Scientist: The target is phosphopantetheine adenylyltransferase from Flavobacteriales: MRLSVVSGGFDPLHIGHLELLERSAAIADKLFVIVNTDQFLANKKGKPFMPLRERMMIVQALKPVNLTIKSIDEDHTVCASLKFVNEMYRNKFDKIMFCNGGDRTDGTNTPEHKLCEELGIESVYGLGDKIQSSSWLTK

The starting nanobody, numbered sequentially along its chain, is: EVQLVESGGGLVQAGGSLRLSCVASGIDISDYQMAWYRQPPGNERDWVATIIFRSTLDADSVKGRFTVSRDNAKNTLYLQMNSLEPEDTATYYCWDYDSFIWGQGTLVTVSS

Computed backbone of the complex, before any changes:
């Protein structure tokens, strides 16, 4: 059984997020989504558009999403949340993947990528590019 | 402070049913992500089922047989276990994601 993990703010949710979530779910049997805290978003972009509870409820209602998880990180990463998912769910999944929307050619320098290598979590990139590249530009 | 107390375990024959309860105090479980885990003899704790908001997710090994629910008025999490198999023998724990608190566990033994 395979697990995809995605993280993000989803503030607000838009169709680019939905494509990422659908493509991440398509390569796995379950999709768990780590949702960034209000404080994380405040540090990153000033203030959240919606509070964490509402963002989690909306994401939890999306068809490809099996479970949302409140981020437990107090820094700018999702490393603590990834460790938690690995610790609590590892024995249920033969493979855990951390799925990313961007094309991250230097993503190997991130704390999350390094942690995933340590934990045996596969880092997957490029799952969001389809919306950006396939819309009107591929005619 | 935060306490989770499981009950309802016991000895049951294969094919039988059992309902576990987890009474919470010090938190209001209506807003919390709650889960059931189990620890088979000599093994690690193993995720069983999670409830968050109005959604539930079951591990595939128990899907269709176990149902997690909660009664917010009683501040109680439930696990309804049907079609029990000897492999379901374990100590079952209630888990609260937000406080990182485990209950003391309740033993379920399924005889063949």

Colleague: All structures and binding outcomes here are computed, not measured.

Scientist: Tell me whether Q33->H in the binder's CDR1 affects binding.

Colleague: It seems to: predicted binding improves. Glutamine and histidine both only graze target L67, T68, I69 and Y89, so the contacts don't explain the gain. This variant becomes the current lead.

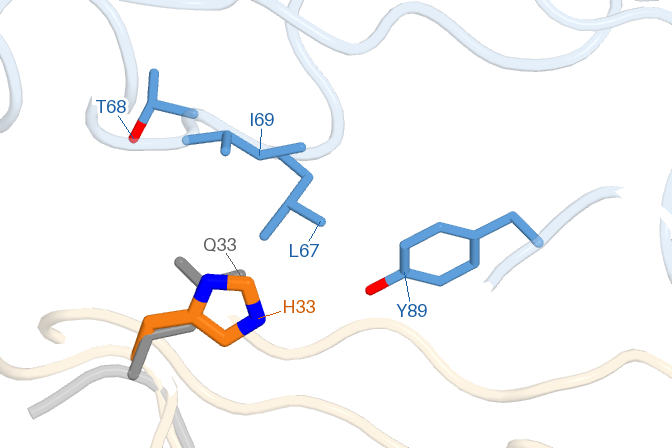
Q33->H beside target L67, T68, I69 and Y89, with the old side chain gray, the new one orange and target residues blue. In every panel, a dashed line is a polar contact in that particular model; the text follows the consensus of the predictions, so the two can differ.

Scientist: Does Y32->D/F100->R represent an improvement?

Colleague: Yes, a predicted improvement. CDR1 position 32 has no lasting target contact either way. In CDR3, arginine rests against target I72 as phenylalanine does, presumably through its hydrocarbon stem, and binder H33 now settles against target L67. Neither change can be credited alone, and both join the current lead.

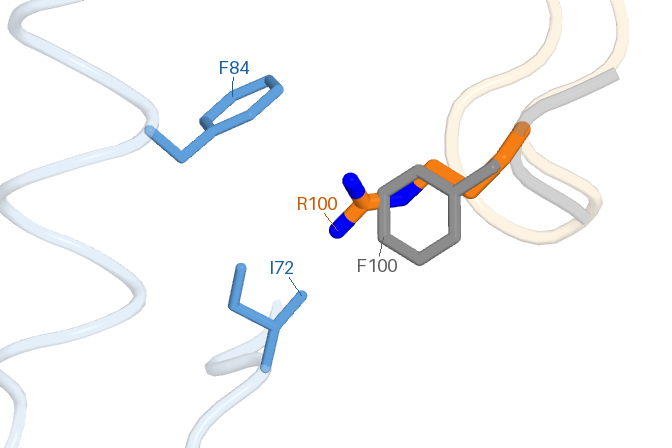
F100->R with target I72 and F84.

Scientist: I only have budget for variants that improve binding. Does S30->K/I52->R qualify?

Colleague: It doesn't; predicted binding falls sharply. Binder position 30 stays out of steady contact. In CDR2, I52 lies against target Q60 and L67, whereas arginine keeps only L67. A long, charged side chain may suit that partly nonpolar spot poorly, though the two changes aren't separated.

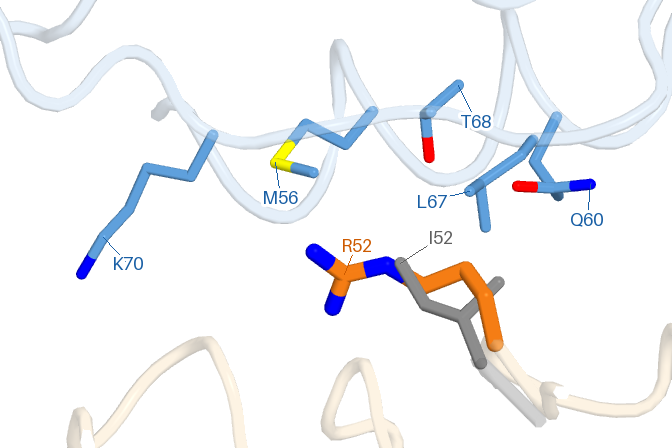
I52->R with target M56, Q60 and L67.

Scientist: Indicate whether S30->E raises, lowers or preserves binding.

Colleague: It roughly preserves it, in the prediction. Neither serine nor glutamate at this CDR1 position holds a target contact, which probably explains why the added charge matters little. The current lead keeps S30.

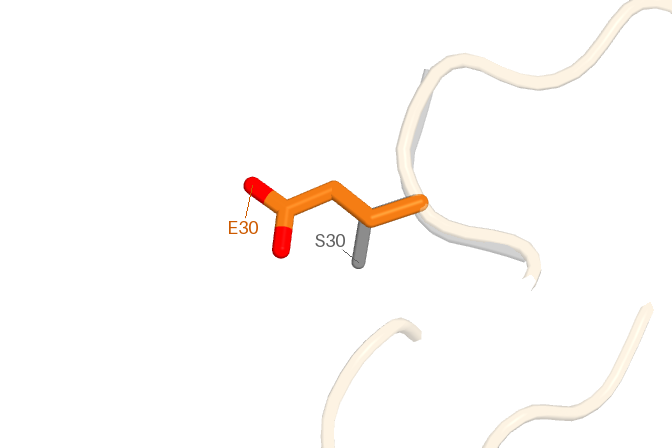
S30->E, with no target residue near enough to draw.

Scientist: Does I52->Q/F53->Y affect binding?

Colleague: It seems to: modelled binding weakens greatly. Glutamine keeps target L67 but loses Q60. Binder F53 covers target M56, M57 and Q60, while tyrosine reaches only M57. Both changes add polarity against a methionine-rich stretch of helix, and either could be responsible.

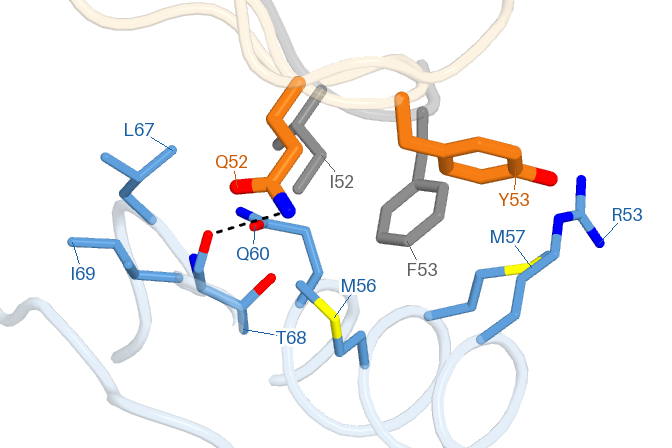
I52->Q/F53->Y with target M56, M57, Q60 and L67.

Scientist: Is Y97->Q in CDR3 an improvement?

Colleague: No, a predicted regression. Tyrosine spreads across target I69, K70, I72 and F84. Glutamine keeps the hydrogen bond to the K70 backbone but touches only that residue. Elsewhere, the binder's H33 loses target L67 and its W47 loses a backbone hydrogen bond to target K92. New polar contacts from binder Y37 and D98 don't compensate, suggesting that the ring's broad surface matters.

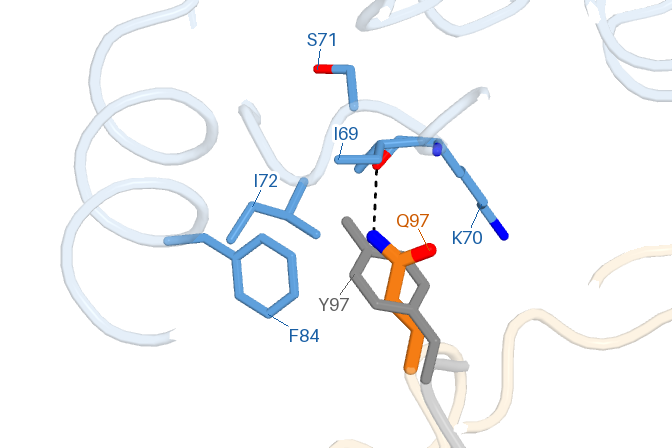
Y97->Q with target I69, K70, I72 and F84.

Scientist: Does I52->L/S55->L earn a place in my budget?

Colleague: It doesn't; computed binding drops steeply. Binder L52 keeps target L67 and trades Q60 for M56 and T68, while binder L55 still meets Q60. The neighbouring F53 shifts from target Q60 to R53. Although leucine is as nonpolar as isoleucine, the pair appears to alter how CDR2 fits, and the blame can't be assigned to position 52 alone.

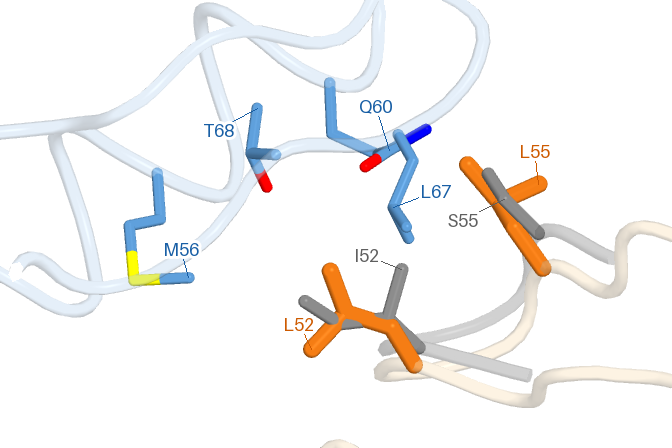
I52->L/S55->L with target M56, Q60, L67 and T68.

Scientist: Does H33->R/Y97->F raise, lower or preserve binding?

Colleague: It lowers predicted binding severely. In the current lead, H33 leans on target L67, and Y97 hydrogen-bonds to the backbone of target K70. Arginine adds length and charge, and phenylalanine removes a hydroxyl. No reliable bound arrangement emerges, so contacts can't tell us which matters.

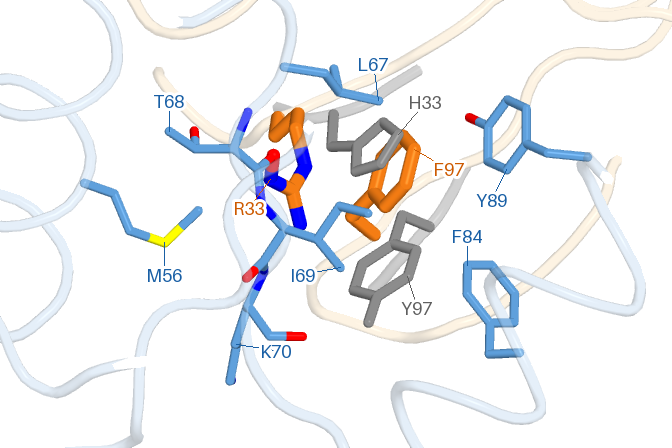
H33->R/Y97->F with target L67, K70, F84 and Y89.

Scientist: Tell me whether I52->R/D98->R makes a difference.

Colleague: It seems to: expected binding is much weaker, and the binder's placement is uncertain. Arginine again replaces the compact isoleucine beside target Q60 and L67. The CDR3 change reverses a charge near target K70, which the aspartate just brushes. Repulsion is plausible, but only an inference.

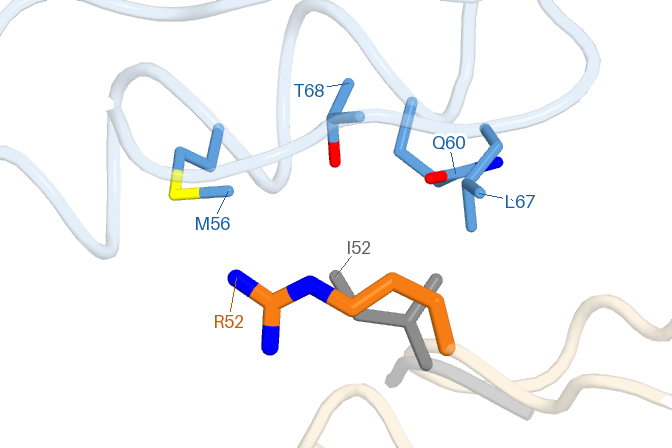
I52->R with target M56, Q60, L67 and T68.

Scientist: Does I52->H/L57->D improve on the current lead?

Colleague: No, it is a large predicted regression, with no dependable geometry to inspect. Binder L57 normally lies across target K30, F32 and N66. Aspartate might attract that lysine, but offers little to the phenylalanine. Losing nonpolar surface here, at binder position 52, or at both may be the cost.

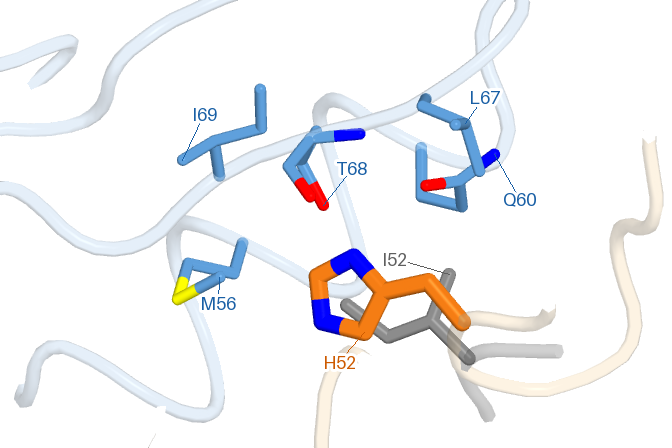
I52->H with target Q60, L67 and T68.

Scientist: Would S55->L alone qualify for my budget?

Colleague: It wouldn't; predicted binding goes far down. Serine touches target Q60, and leucine reaches L67 as well. However, binder I52 loses target Q60 and binder H33 loses target L67, while new contacts from the binder's F53 and D98 bring no rescue. The extra bulk seems to disturb its neighbours, and could account for the earlier double-leucine result.

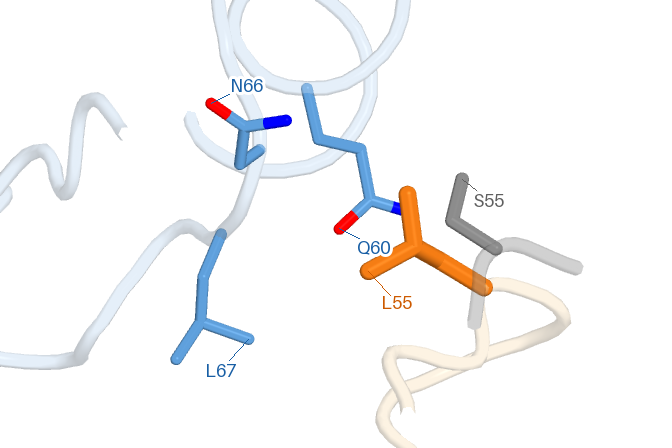
S55->L with target Q60, N66 and L67.

Scientist: Indicate which way H33->M/F53->L moves binding, if at all.

Colleague: It lowers modelled binding greatly. Two rings give way to aliphatic chains, one by target L67 and the other over target M56, M57 and Q60. Nonpolar character alone may not suffice, but the complex is too uncertain to show what either replacement does.

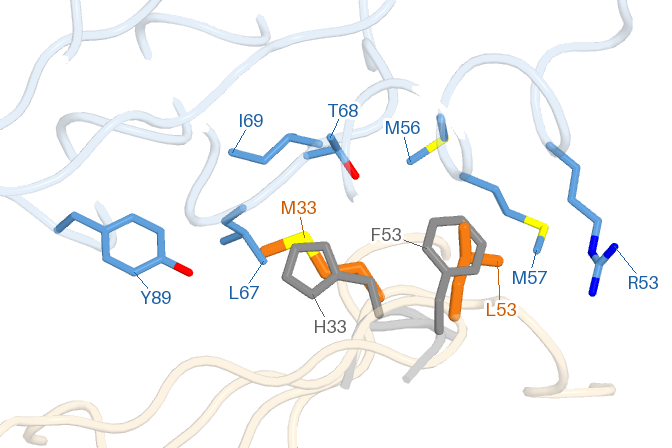
H33->M/F53->L with target M56, M57, L67 and Y89.

Scientist: Does D31->E in CDR1 affect binding?

Colleague: It doesn't appear to; the prediction is about level. Both acids form a salt bridge with target R53, so the extra length seems tolerated. Binder D98 also gains a salt bridge to target K70, without evident benefit. The current lead keeps D31.

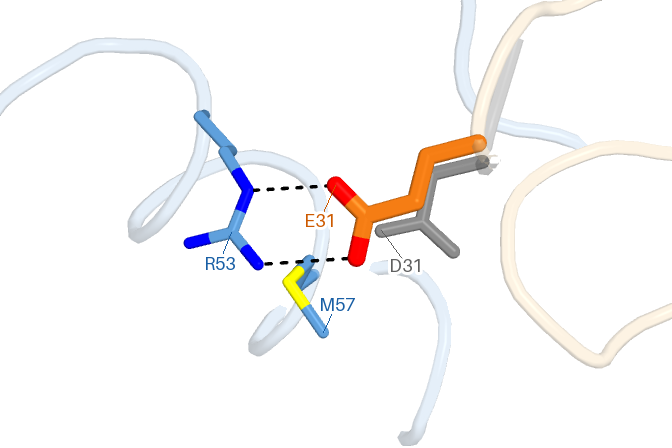
D31->E with target R53 and M57.

Scientist: Does T50->I/Y97->F represent an improvement?

Colleague: Yes, predicted binding improves, and both changes enter the current lead. In CDR2, isoleucine keeps threonine's contact with target L67 and adds Y89, plausibly a better match for those hydrophobic side chains. Binder F97 loses the backbone hydrogen bond but still covers target I69, K70, I72 and F84.

Binder H33 moves from target L67 to a hydrogen bond with Y89, binder Y37 bonds to the backbone of target M88, and binder W47 picks up target F93. The binder's D46 and D60 lose contacts with target N91 and M1, respectively. Neither change is isolated, but F97's presence here makes arginine the likelier culprit in H33->R/Y97->F.

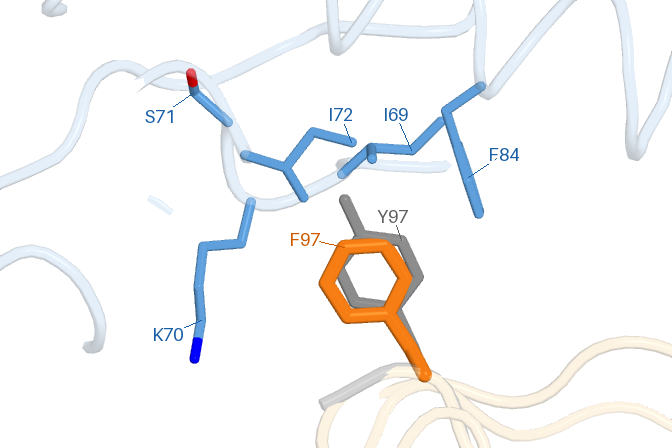
Y97->F with target I69, K70, I72 and F84.

Scientist: If I pay only for better binding, does H33->W/L57->Y qualify?

Colleague: It doesn't; expected binding falls a long way. Tryptophan replaces the histidine bonded to target Y89, and tyrosine replaces the leucine against target K30, F32 and N66. Either larger side chain could crowd its site, though there is no trustworthy bound structure to confirm it.

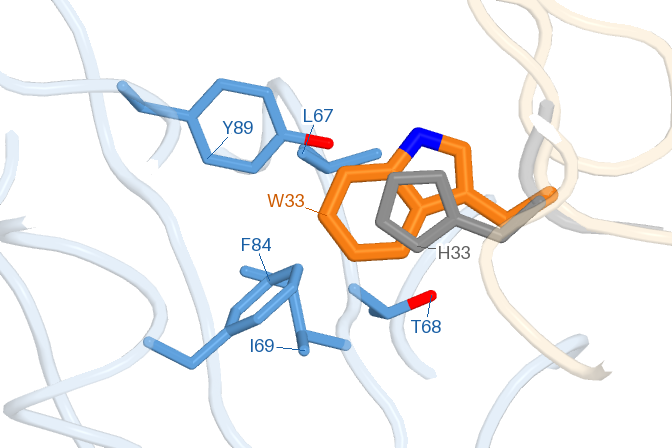
H33->W laid onto the current lead's pose, with target L67, F84 and Y89.

Scientist: Does L57->H/W95->V raise, lower or preserve binding?

Colleague: It lowers it sharply in the prediction, leaving the new contacts unresolved. In CDR3, W95 presses against target F84 and M88, a span valine probably can't cover. Histidine also brings polarity to the leucine's place beside target F32. Their separate costs are unknown.

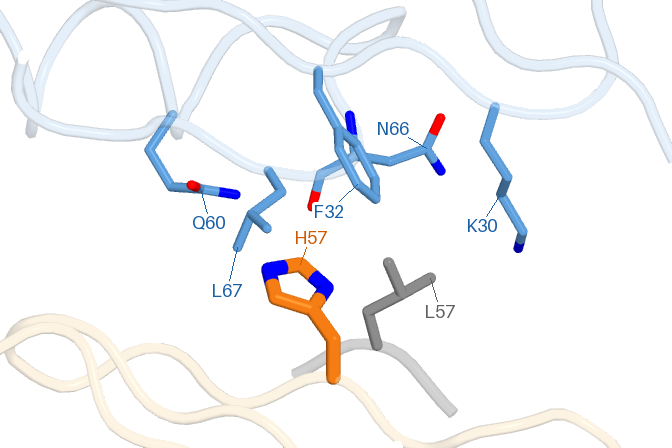
L57->H with target K30, F32 and N66.

Scientist: Tell me whether H33->I/R100->V affects binding.

Colleague: It seems to: computed binding weakens drastically, with no convincing placement on the target. Isoleucine cannot reproduce histidine's hydrogen bond to target Y89. Binder R100 only skims target I72 in the current lead, so position 33 is the stronger suspect, though that remains unproven.

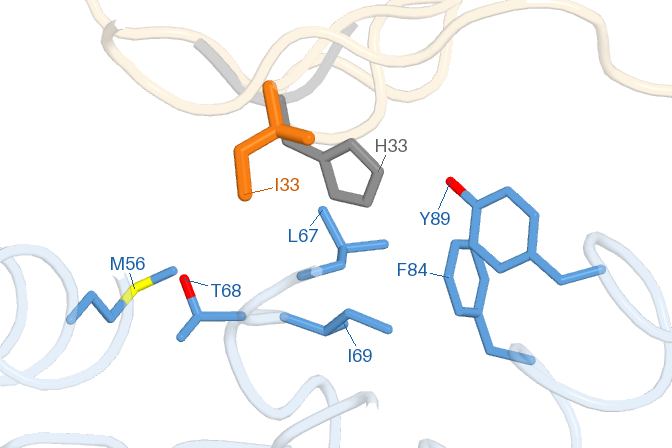
H33->I laid onto the current lead's pose, with target L67, I69 and Y89.

Scientist: Which design comes out best overall?

Colleague: The current lead, carrying Y32->D/Q33->H/T50->I/Y97->F/F100->R. It is predicted to bind far better than the start, with a confidently modelled interface: EVQLVESGGGLVQAGGSLRLSCVASGIDISDDHMAWYRQPPGNERDWVAIIIFRSTLDADSVKGRFTVSRDNAKNTLYLQMNSLEPEDTATYYCWDFDSRIWGQGTLVTVSS

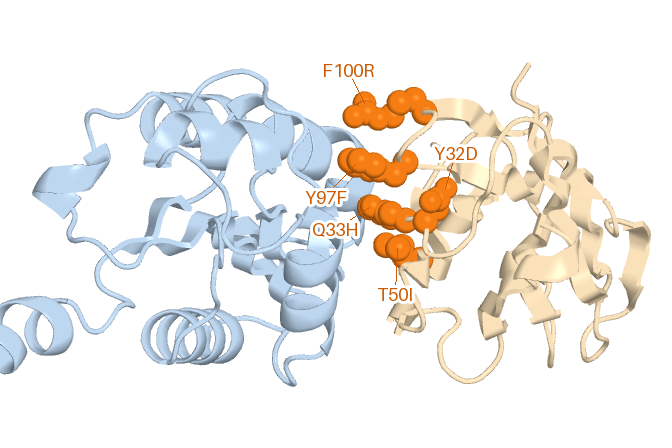
The final complex, with the target pale blue, the binder pale orange and side chains that differ from the start as orange spheres.

Scientist: What does this target want from a binder?

Colleague: The predictions favor closely fitted nonpolar side chains. In CDR2, that means I50 against target L67 and Y89, I52 against Q60 and L67, F53 over the target's M56 and M57, and L57 beside target F32, with a small serine at binder position 55. In CDR3, they favor aromatic rings at 95 and 97, covering the target surface around I69, I72, F84 and M88. The binder's framework adds Y37, W47 and W102 around target M88 and Y89.

Among polar contacts, the favored design has histidine at 33 bonding to target Y89, and either acid at 31 pairing with target R53. Binder D46 and D98 meet target K92 and K70.

The predictions argue most directly against leucine at binder position 55 and glutamine at 97. Polar or charged residues at 52, and replacements for H33, F53, L57 or W95, also look risky, although that evidence comes entirely from paired changes.